The target is a bacterial cupin type-2 domain-containing protein.

Target sequence: MERRIEAVGRYELLQDYSGAQMSIRILRLRGGEESVQRHVHNRSAQVYVALVGRLLVERDGEETIIEPYETAEVPPGTVHGARPLDEEAIVANISVPPLAPDDQIPASRLESANWG

Starting nanobody, numbered sequentially rather than by an antibody scheme: QVQLQESGGGLVQAGGSLRLSCTASGRTSSIGSMGWFRQAPGKDREFVAAISWSGGNTDNAGSVKGRFTISRDNAKNTVYLQMNSLKPEDTAVYYCAAAIFGWVADYPGEAYWGQGTQVTVSS

Computed backbone of the complex, before any changes:
Amino acid sequence: MERRIEAVGRYELLQDYSGAQMSIRILRLRGGEESVQRHVHNRSAQVYVALVGRLLVERDGEETIIEPYETAEVPPGTVHGARPLDEEAIVANISVPPLAPDDQIPASRLESANWG
Amino acid sequence: QVQLQESGGGLVQAGGSLRLSCTASGRTSSIGSMGWFRQAPGKDREFVAAISWSGGNTDNAGSVKGRFTISRDNAKNTVYLQMNSLKPEDTAVYYCAAAIFGWVADYPGEAYWGQGTQVTVSS
């Protein structure tokens, strides 16, 4: 089991492709309950492509909303998170180079706001 | 970014009722879920109830199911915990929490927290 799904969010994986040049993950997020939690990738750049529903994307504290077929680019080192604004969102997450299991660093490790 | 203020705690006899309130201020439009936790003396903080921003989806810990009801007034940026049929074991400091991302019960370390309000249930 990859070590970061619990730490970086709750969602359903519809696709988990990893090739030599890039990886593609397609995520389904239920409204109000599921999200991509704040985290960072130090090696991979990512592009989020909304496919169904609207997605709130935060990048280094700046919020944007992407609608179906719109994109949000996440450069390496950018703290980011995302959540649906509707009853669900389906989003493609494209990573270059392919997303490594150890390249998903939760923001809680960066900011030490742990409570217990 | 988000500040939370609890109110409504106090002393009540077993079988009684209390209503806790938590008002959010700051970047409240970004809040995705809110909830209540409690911590009794000598115990770990535990989940009580949570509510989503989008449709009033709610969840309750098993120990309070059927007795406690969480609700939300978005116009006032306030979440409520109605506590009925109170028992001495409900005695605790009750904390309000808010999360921008995810369900507040899943990621308490990333939540914003209030200062807590004491609830004491006497036998």
């Amino acid at each position: 089991m990859e070590r970061r799904i619990e730490a970086v969010g709750r969602y359903e994986l519809l696709q988990d492709y990893s090739g030599a040049q890039m990886s593609i993950r397609i995520l389904r997020l239920r409204g109000g309950e599921e999200s991509v939690q704040r985290h960072v990738h130090n090696r991979s750049a990512q592009v989020y492509v909304a496919l169904v529903g609207r997605l709130l994307v935060e990048r280094d504290g700046e919020e944007t909303i992407i609608e179906p077929y719109e994109t949000a680019e996440v450069p390496p080192g950018t703290v980011h998170g995302a959540r649906p604004l509707d009853e669900e969102a389906i989003v493609a997450n494209i990573s270059v180079p392919p997303l490594a299991p150890d390249d998903q660093i939760p923001a809680s490790r960066l900011e030490s706001a742990n409570w217990g | 970014q988000v500040q939370l203020q609890e109110s409504g705690g106090g002393l009540v006899q077993a079988g009684g009722s209390l209503r806790l309130s938590c008002t959010a201020s700051g970047r409240t439009s970004s809040i995705g879920s809110m909830g209540w936790f409690r911590q009794a003396p000598g115990k770990d903080r535990e989940f009580v109830a949570a509510i989503s921003w989008s449709g009033g989806n709610t969840d309750n810990a098993g120990s309070v199911k059927g007795r406690f009801t969480i609700s939300r007034d978005n116009a006032k940026n306030t979440v409520y915990l109605q506590m009925n049929s109170l028992k001495p074991e409900d005695t605790a400091v009750y904390y309000c929490a808010a999360a921008i991302f995810g369900w507040v019960a899943d990621y308490p370390g990333e939540a914003y927290w209030g200062q807590g309000t004491q609830v004491t249930v006497s036998s």

All structures and binding effects described here were computed, not measured.

## Step 1: Gly32Gln

Gly32Gln, in the binder's CDR1, decreased predicted affinity. Neither the starting nanobody nor this variant could be placed reliably on the target, so contacts could not explain the difference. The starting design remained the parent sequence.

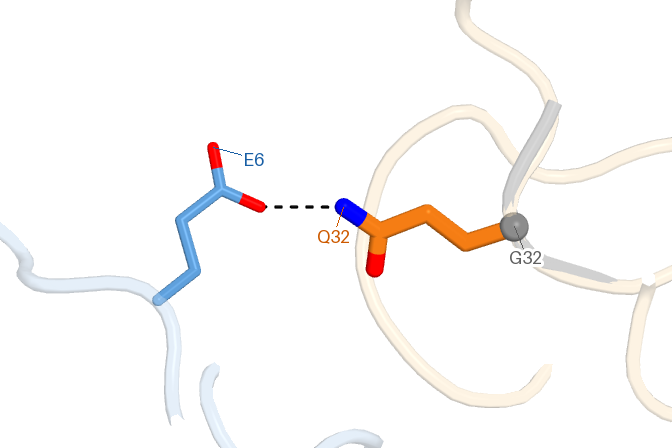
Binder Gly32Gln near target Glu6, with the old binder laid onto the new pose; in the close-ups, old side chains are gray, new ones orange and target residues blue. Only one of the repeated predictions is pictured each time, with dashes for its possible hydrogen bonds; some don't hold up in repeat predictions, and the text doesn't count them.

## Step 2: Phe101Trp and Tyr107Leu

Phe101Trp and Tyr107Leu, both in CDR3, were together computed to be unfavorable. One enlarged an aromatic side chain and the other removed a ring, but the docking stayed uncertain and neither could be singled out.

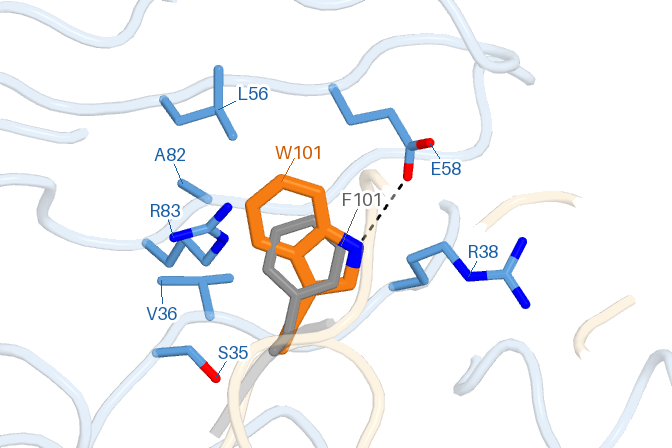
Binder Phe101Trp with target residues including Arg38, Leu56, Glu58 and Arg83.

## Step 3: Phe101Glu and Glu110Ser

The CDR3 pair Phe101Glu and Glu110Ser was expected to hurt binding. It effectively moved a negative charge along the loop at the cost of a hydrophobic ring, and no dependable interface emerged.

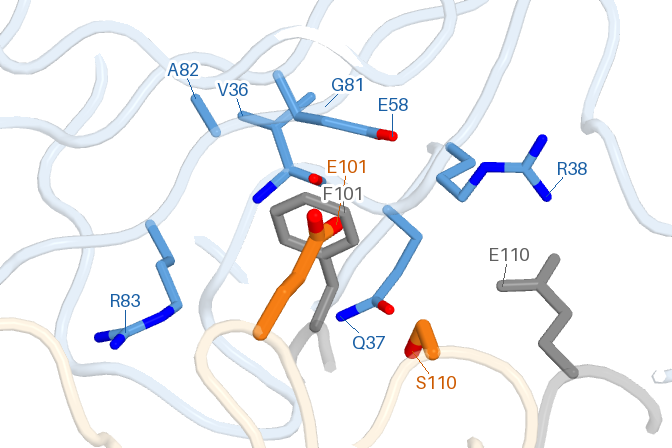
Binder Phe101Glu and Glu110Ser with target residues including Gln37, Arg38, Glu58 and Arg83.

## Step 4: Gly102Ala and Asp106Glu

With Gly102Ala and Asp106Glu, again in CDR3, predicted affinity fell. Each added a single carbon, and with the binder's position still unresolved, there was no structural explanation.

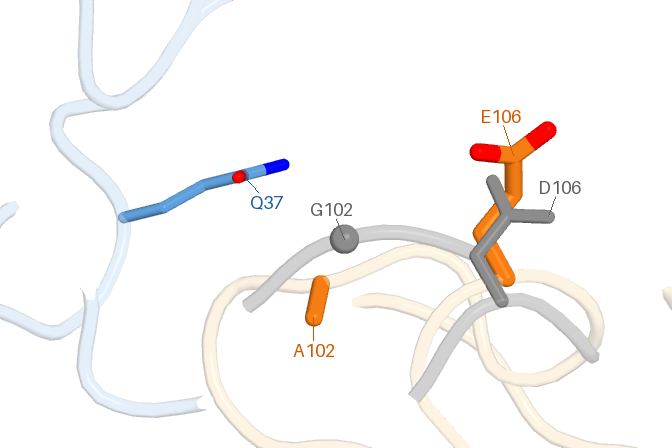
Binder Gly102Ala and Asp106Glu with target Gln37, the old binder laid onto the new pose.

## Step 5: Phe101Gly

Phe101Gly alone was computed to be unfavorable. Removing the ring cost hydrophobic surface and probably loosened CDR3, though no trustworthy pose showed whether either mattered.

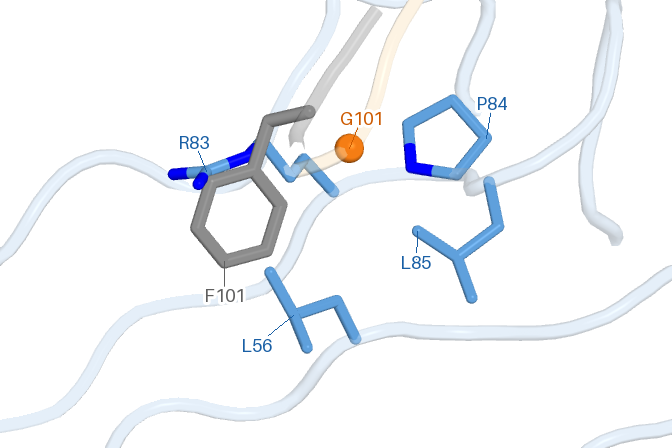
Binder Phe101Gly with target Leu56, Arg83, Pro84 and Leu85, the old binder laid onto the new pose.

## Step 6: Ser54Asp and Glu110Tyr

Ser54Asp in CDR2, combined with Glu110Tyr in CDR3, lowered predicted affinity. An acid was gained in one loop and lost from the other, and the binding mode remained undefined.

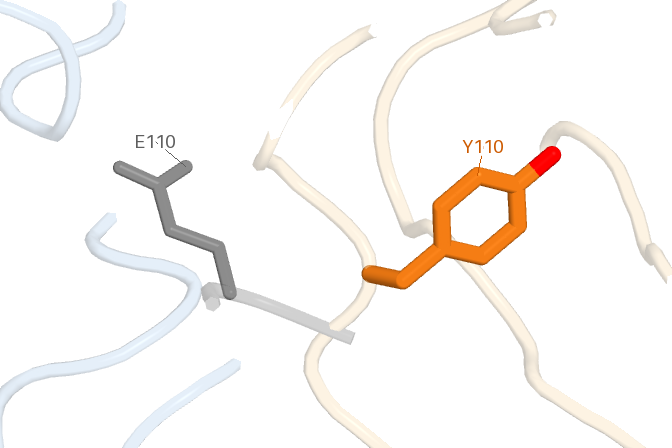
Binder Glu110Tyr, with the old binder laid onto the new pose and no target residue near enough to draw.

## Step 7: Ile100Trp

Ile100Trp, in CDR3, was expected to hurt. The larger side chain did not settle the nanobody onto a site, leaving no contacts to interpret. The parent sequence was still the starting design.

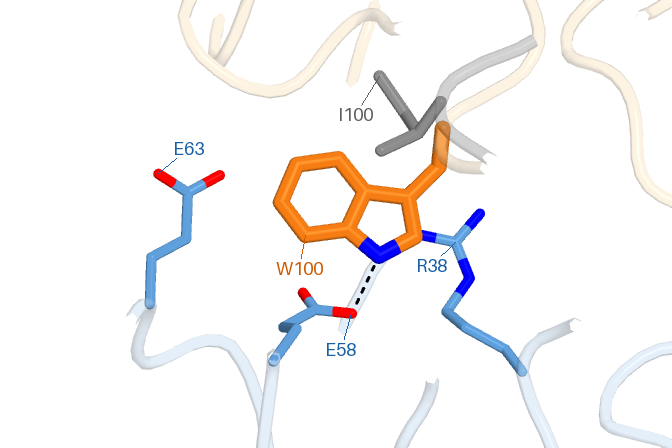
Binder Ile100Trp with target Arg38, Glu58 and Glu63.

## Step 8: Trp53Asp

Trp53Asp, in CDR2, greatly increased predicted affinity. Where the tryptophan version had no reliable placement, the nanobody now docked convincingly, with Asp53 forming a salt bridge to Arg83 on a target strand. A short carboxylate is a natural partner for arginine, and this pairing plausibly fixed the binder's orientation, although shedding the bulky indole may also have contributed. The variant became the parent sequence.

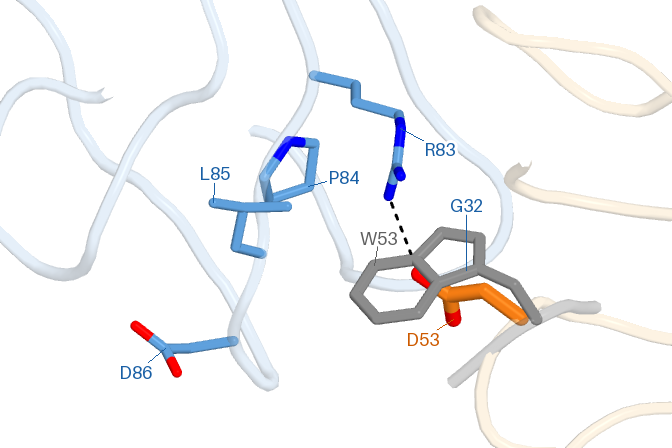
Binder Trp53Asp with target Gly32, Arg83, Pro84, Leu85 and Asp86.

## Step 9: Arg27Asn

Arg27Asn, in CDR1, was computed to be strongly unfavorable. In the parent sequence, Arg27 formed salt bridges with target Glu58 and Glu63 and lay against the latter, despite sitting close to the like-charged target Arg38. With asparagine, the docking became uncertain again. A short, neutral amide has neither the reach nor the charge to serve those glutamates, and their attraction apparently outweighed any repulsion from Arg38.

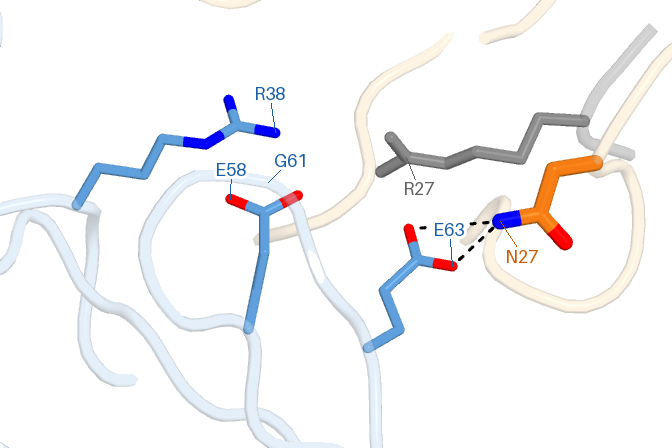
Binder Arg27Asn with target Arg38, Glu58, Gly61 and Glu63.

## Step 10: Glu110Trp

Predicted affinity dropped sharply with Glu110Trp. Glu110, in CDR3, had hydrogen-bonded to Gln37 in a target loop, whereas the variant had no well-defined pose. Tryptophan cannot accept a hydrogen bond as a carboxylate does, and it needs much more room. Either could account for the loss, and Glu110 stayed.

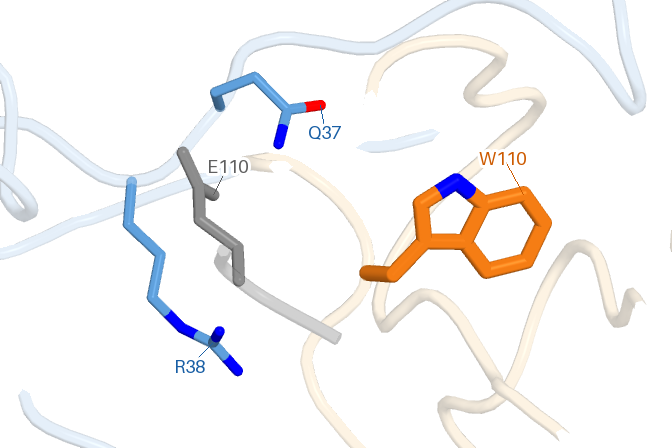
Binder Glu110Trp with target Gln37 and Arg38, the variant laid onto the earlier design's pose.

## Step 11: Ser29Lys and Ser54Ile

Ser29Lys in CDR1 and Ser54Ile in CDR2 were jointly expected to help binding. Position 29 only grazed target Arg83, whether serine or lysine. Ser54 had made no persistent contact, but Ile54 nestled against the target's loop residues Gly31, Leu85, Asp86 and Glu87. A branched hydrocarbon can cover a leucine and the nonpolar parts of its neighbors, so the contacts pointed toward Ile54, though this step could not separate the edits. Both entered the parent sequence.

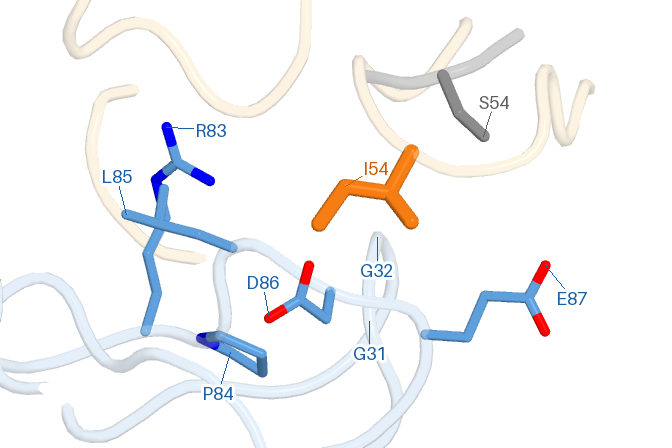
Binder Ser54Ile with target residues including Gly31, Leu85, Asp86 and Glu87.

## Step 12: Gly32Gln

On this background, Gly32Gln increased predicted affinity. The binder's glycine had merely brushed target Arg83, while glutamine rested against it and hydrogen-bonded to the backbone of target Glu34. Elsewhere, binder Phe101 gained contact with target Leu56, and backbone hydrogen bonds were lost from binder Ile100 to Arg83 and from binder Gly102 to Gln37.

The same edit had been unfavorable in step 1. Presumably the amide became useful only once the nanobody was held in a position that brought its partners within reach. Gln32 was carried forward.

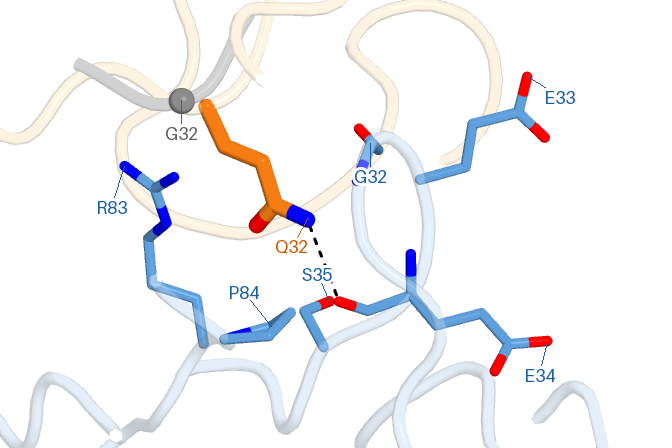
Binder Gly32Gln with target residues including Glu33, Glu34, Ser35 and Arg83.

## Step 13: Ser30Glu and Ile54Leu

Together, Ser30Glu in CDR1 and Ile54Leu in CDR2 were computed to be highly unfavorable. Ser30 had hydrogen-bonded to target Glu63. Glu30 kept the backbone hydrogen bond to target Arg83 and still touched Glu63, but put a negative charge beside both Glu58 and Glu63. Leu54 retained only Leu85 from the patch that isoleucine had covered.

Binder Arg27 also lost its salt bridge and packing with Glu63, and Phe101 lost Leu56. Repulsion between the acids was a likely cause, but the pair alone could not establish that. Neither edit was kept.

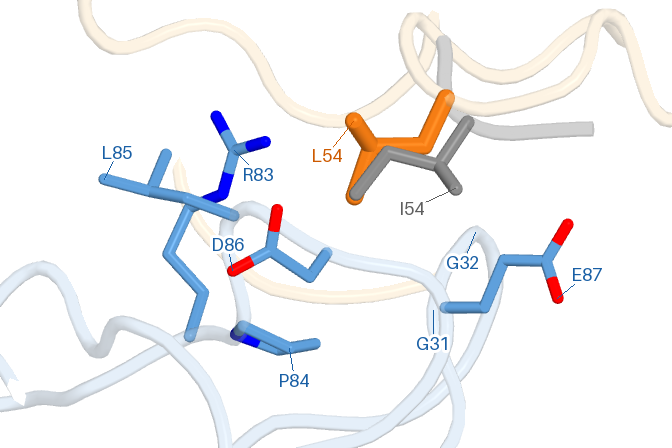
Binder Ile54Leu with target residues including Gly31, Leu85, Asp86 and Glu87.

## Step 14: Ile54Ser

Reverting position 54 with Ile54Ser caused a large decrease in predicted affinity. The contacts with target Gly31, Leu85, Asp86 and Glu87 disappeared, and the return of the backbone hydrogen bond from binder Ile100 to Arg83 did not compensate. Since Lys29 was still present, this isolated the value of Ile54 and supported its role in step 11. Serine was probably too small and polar to cover the patch.

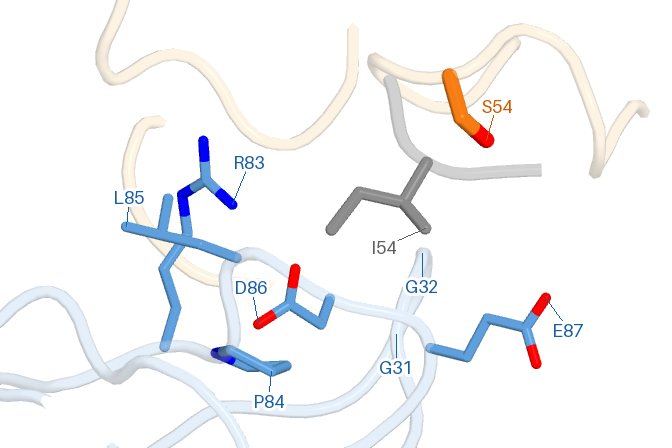
Binder Ile54Ser with target residues including Gly31, Leu85, Asp86 and Glu87.

## Step 15: Phe101Gly

Phe101Gly, now made in the docked parent sequence, was expected to hurt severely. The phenylalanine had lain against target Arg38, Leu56, Glu58, Gly81, Ala82 and Arg83, while its backbone hydrogen-bonded to Gln37. With glycine, the binder could no longer be positioned with confidence. The ring appeared to be a central anchor, covering small and hydrophobic residues along with the aliphatic stems of charged ones.

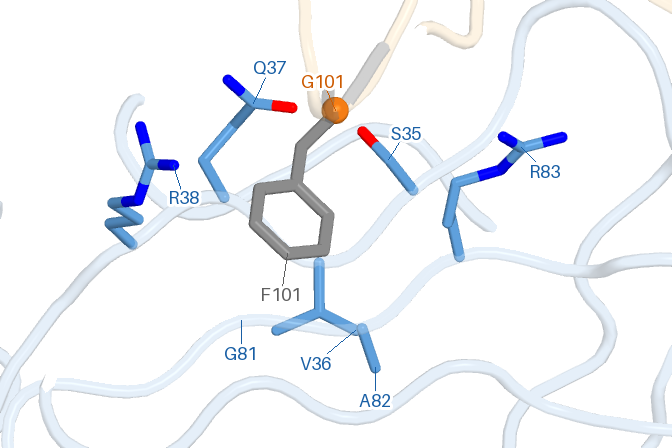
Binder Phe101Gly with target residues including Gln37, Arg38, Gly81, Ala82 and Arg83, the variant laid onto the earlier design's pose.

## Step 16: Ile54Leu

Ile54Leu by itself left predicted affinity essentially unchanged. Leucine kept the contacts with target Gly31, Leu85 and Asp86, missing only Glu87, which suggested that hydrophobic bulk mattered more than the exact branching. It also implicated Ser30Glu in the loss at step 13, either alone or through its combination with leucine. The parent sequence retained Ile54.

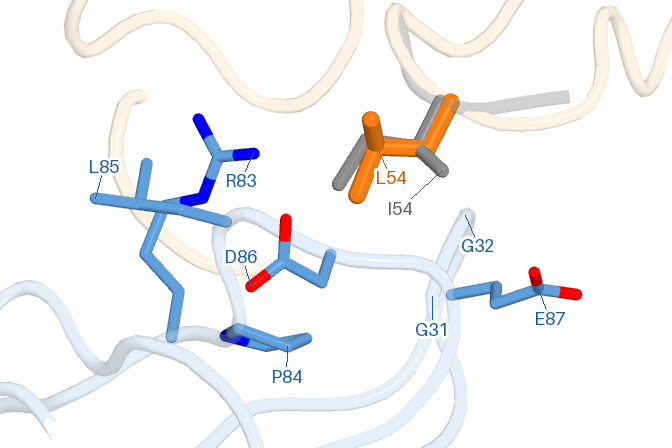
Binder Ile54Leu beside target Gly31, Gly32 and the stretch from Arg83 to Glu87.

## Step 17: Gln32Arg

Gln32Arg reduced predicted affinity steeply. Glutamine had bridged the backbone of target Glu34 and the side of target Arg83, whereas the arginine variant had no dependable binding mode. A longer, positively charged side chain next to Arg83 could have brought both crowding and repulsion, neither of which glycine or glutamine would be likely to cause. Gln32 remained.

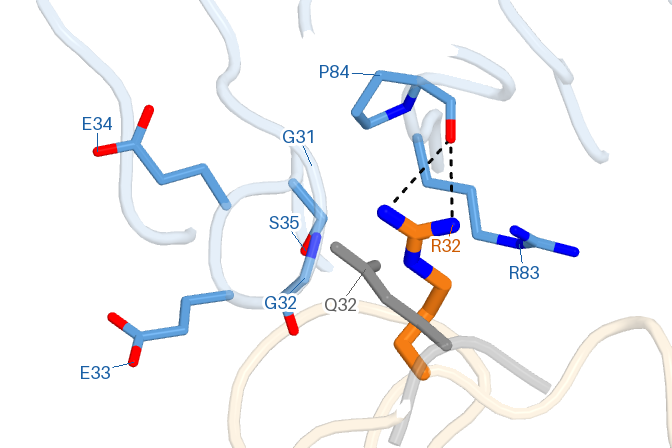
Binder Gln32Arg with target residues including Glu33, Glu34, Ser35 and Arg83.

## Step 18: Phe101Met

Phe101Met was computed to be very unfavorable. Methionine preserved the backbone hydrogen bond to target Gln37 and the contacts with Glu58, Gly81, Ala82 and Arg83, but lost Arg38 and Leu56. The binder shifted, and its Arg27 moved away from Arg38 and gave up the salt bridge to Glu58. Hydrophobicity alone seemed insufficient, since a narrow, flexible chain could not reproduce the broad face of the phenyl ring.

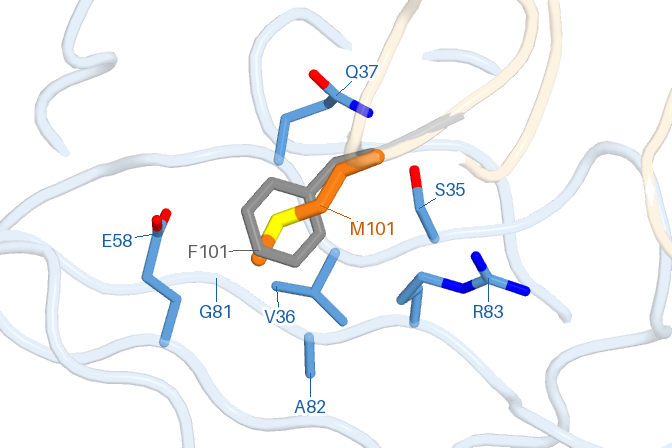
Binder Phe101Met with target residues including Gln37, Glu58, Gly81, Ala82 and Arg83.

## The resulting design

The best design was the parent sequence from step 12, carrying Ser29Lys, Gly32Gln, Trp53Asp and Ser54Ile. Its predicted affinity was far higher than that of the starting nanobody, and its interface was modelled with confidence.

Final sequence: QVQLQESGGGLVQAGGSLRLSCTASGRTKSIQSMGWFRQAPGKDREFVAAISDIGGNTDNAGSVKGRFTISRDNAKNTVYLQMNSLKPEDTAVYYCAAAIFGWVADYPGEAYWGQGTQVTVSS

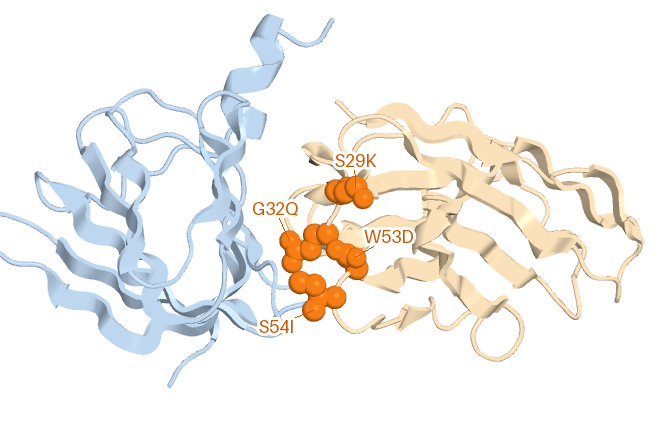
The whole final complex, with the target in pale blue, the binder in pale orange and side chains that differ from the start as orange spheres.

## What the predictions favored

The modelled interface centered on target Arg83, which all the CDRs approached. The predictions favored an aspartate at binder position 53 to pair with it, a neutral glutamine at 32 to lie alongside it and reach the Glu34 backbone, and a phenylalanine at 101 to cover the surface extending toward Leu56 and Arg38. Backbone hydrogen bonds from binder Ser30 and Ile31 also held Arg83.

Around that center, the target's Glu58 and Glu63 were best served by the long, positive Arg27, with the small hydroxyl of Ser30 nearby. The patch around target Leu85 suited isoleucine or leucine at position 54, and target Gln37 suited glutamate at 110. Binder Asp106 formed a salt bridge with target Arg10, while Trp103 lay against Glu33 and Tyr107 against Gly9 and Gln37, but none of these was tested alone. Lys29 likewise had no demonstrated benefit of its own.

The predictions argued against tryptophan at binder positions 53 or 110, asparagine at 27, arginine at 32, serine at 54, glycine or methionine at 101, and probably an acid at 30, beside the target's glutamates.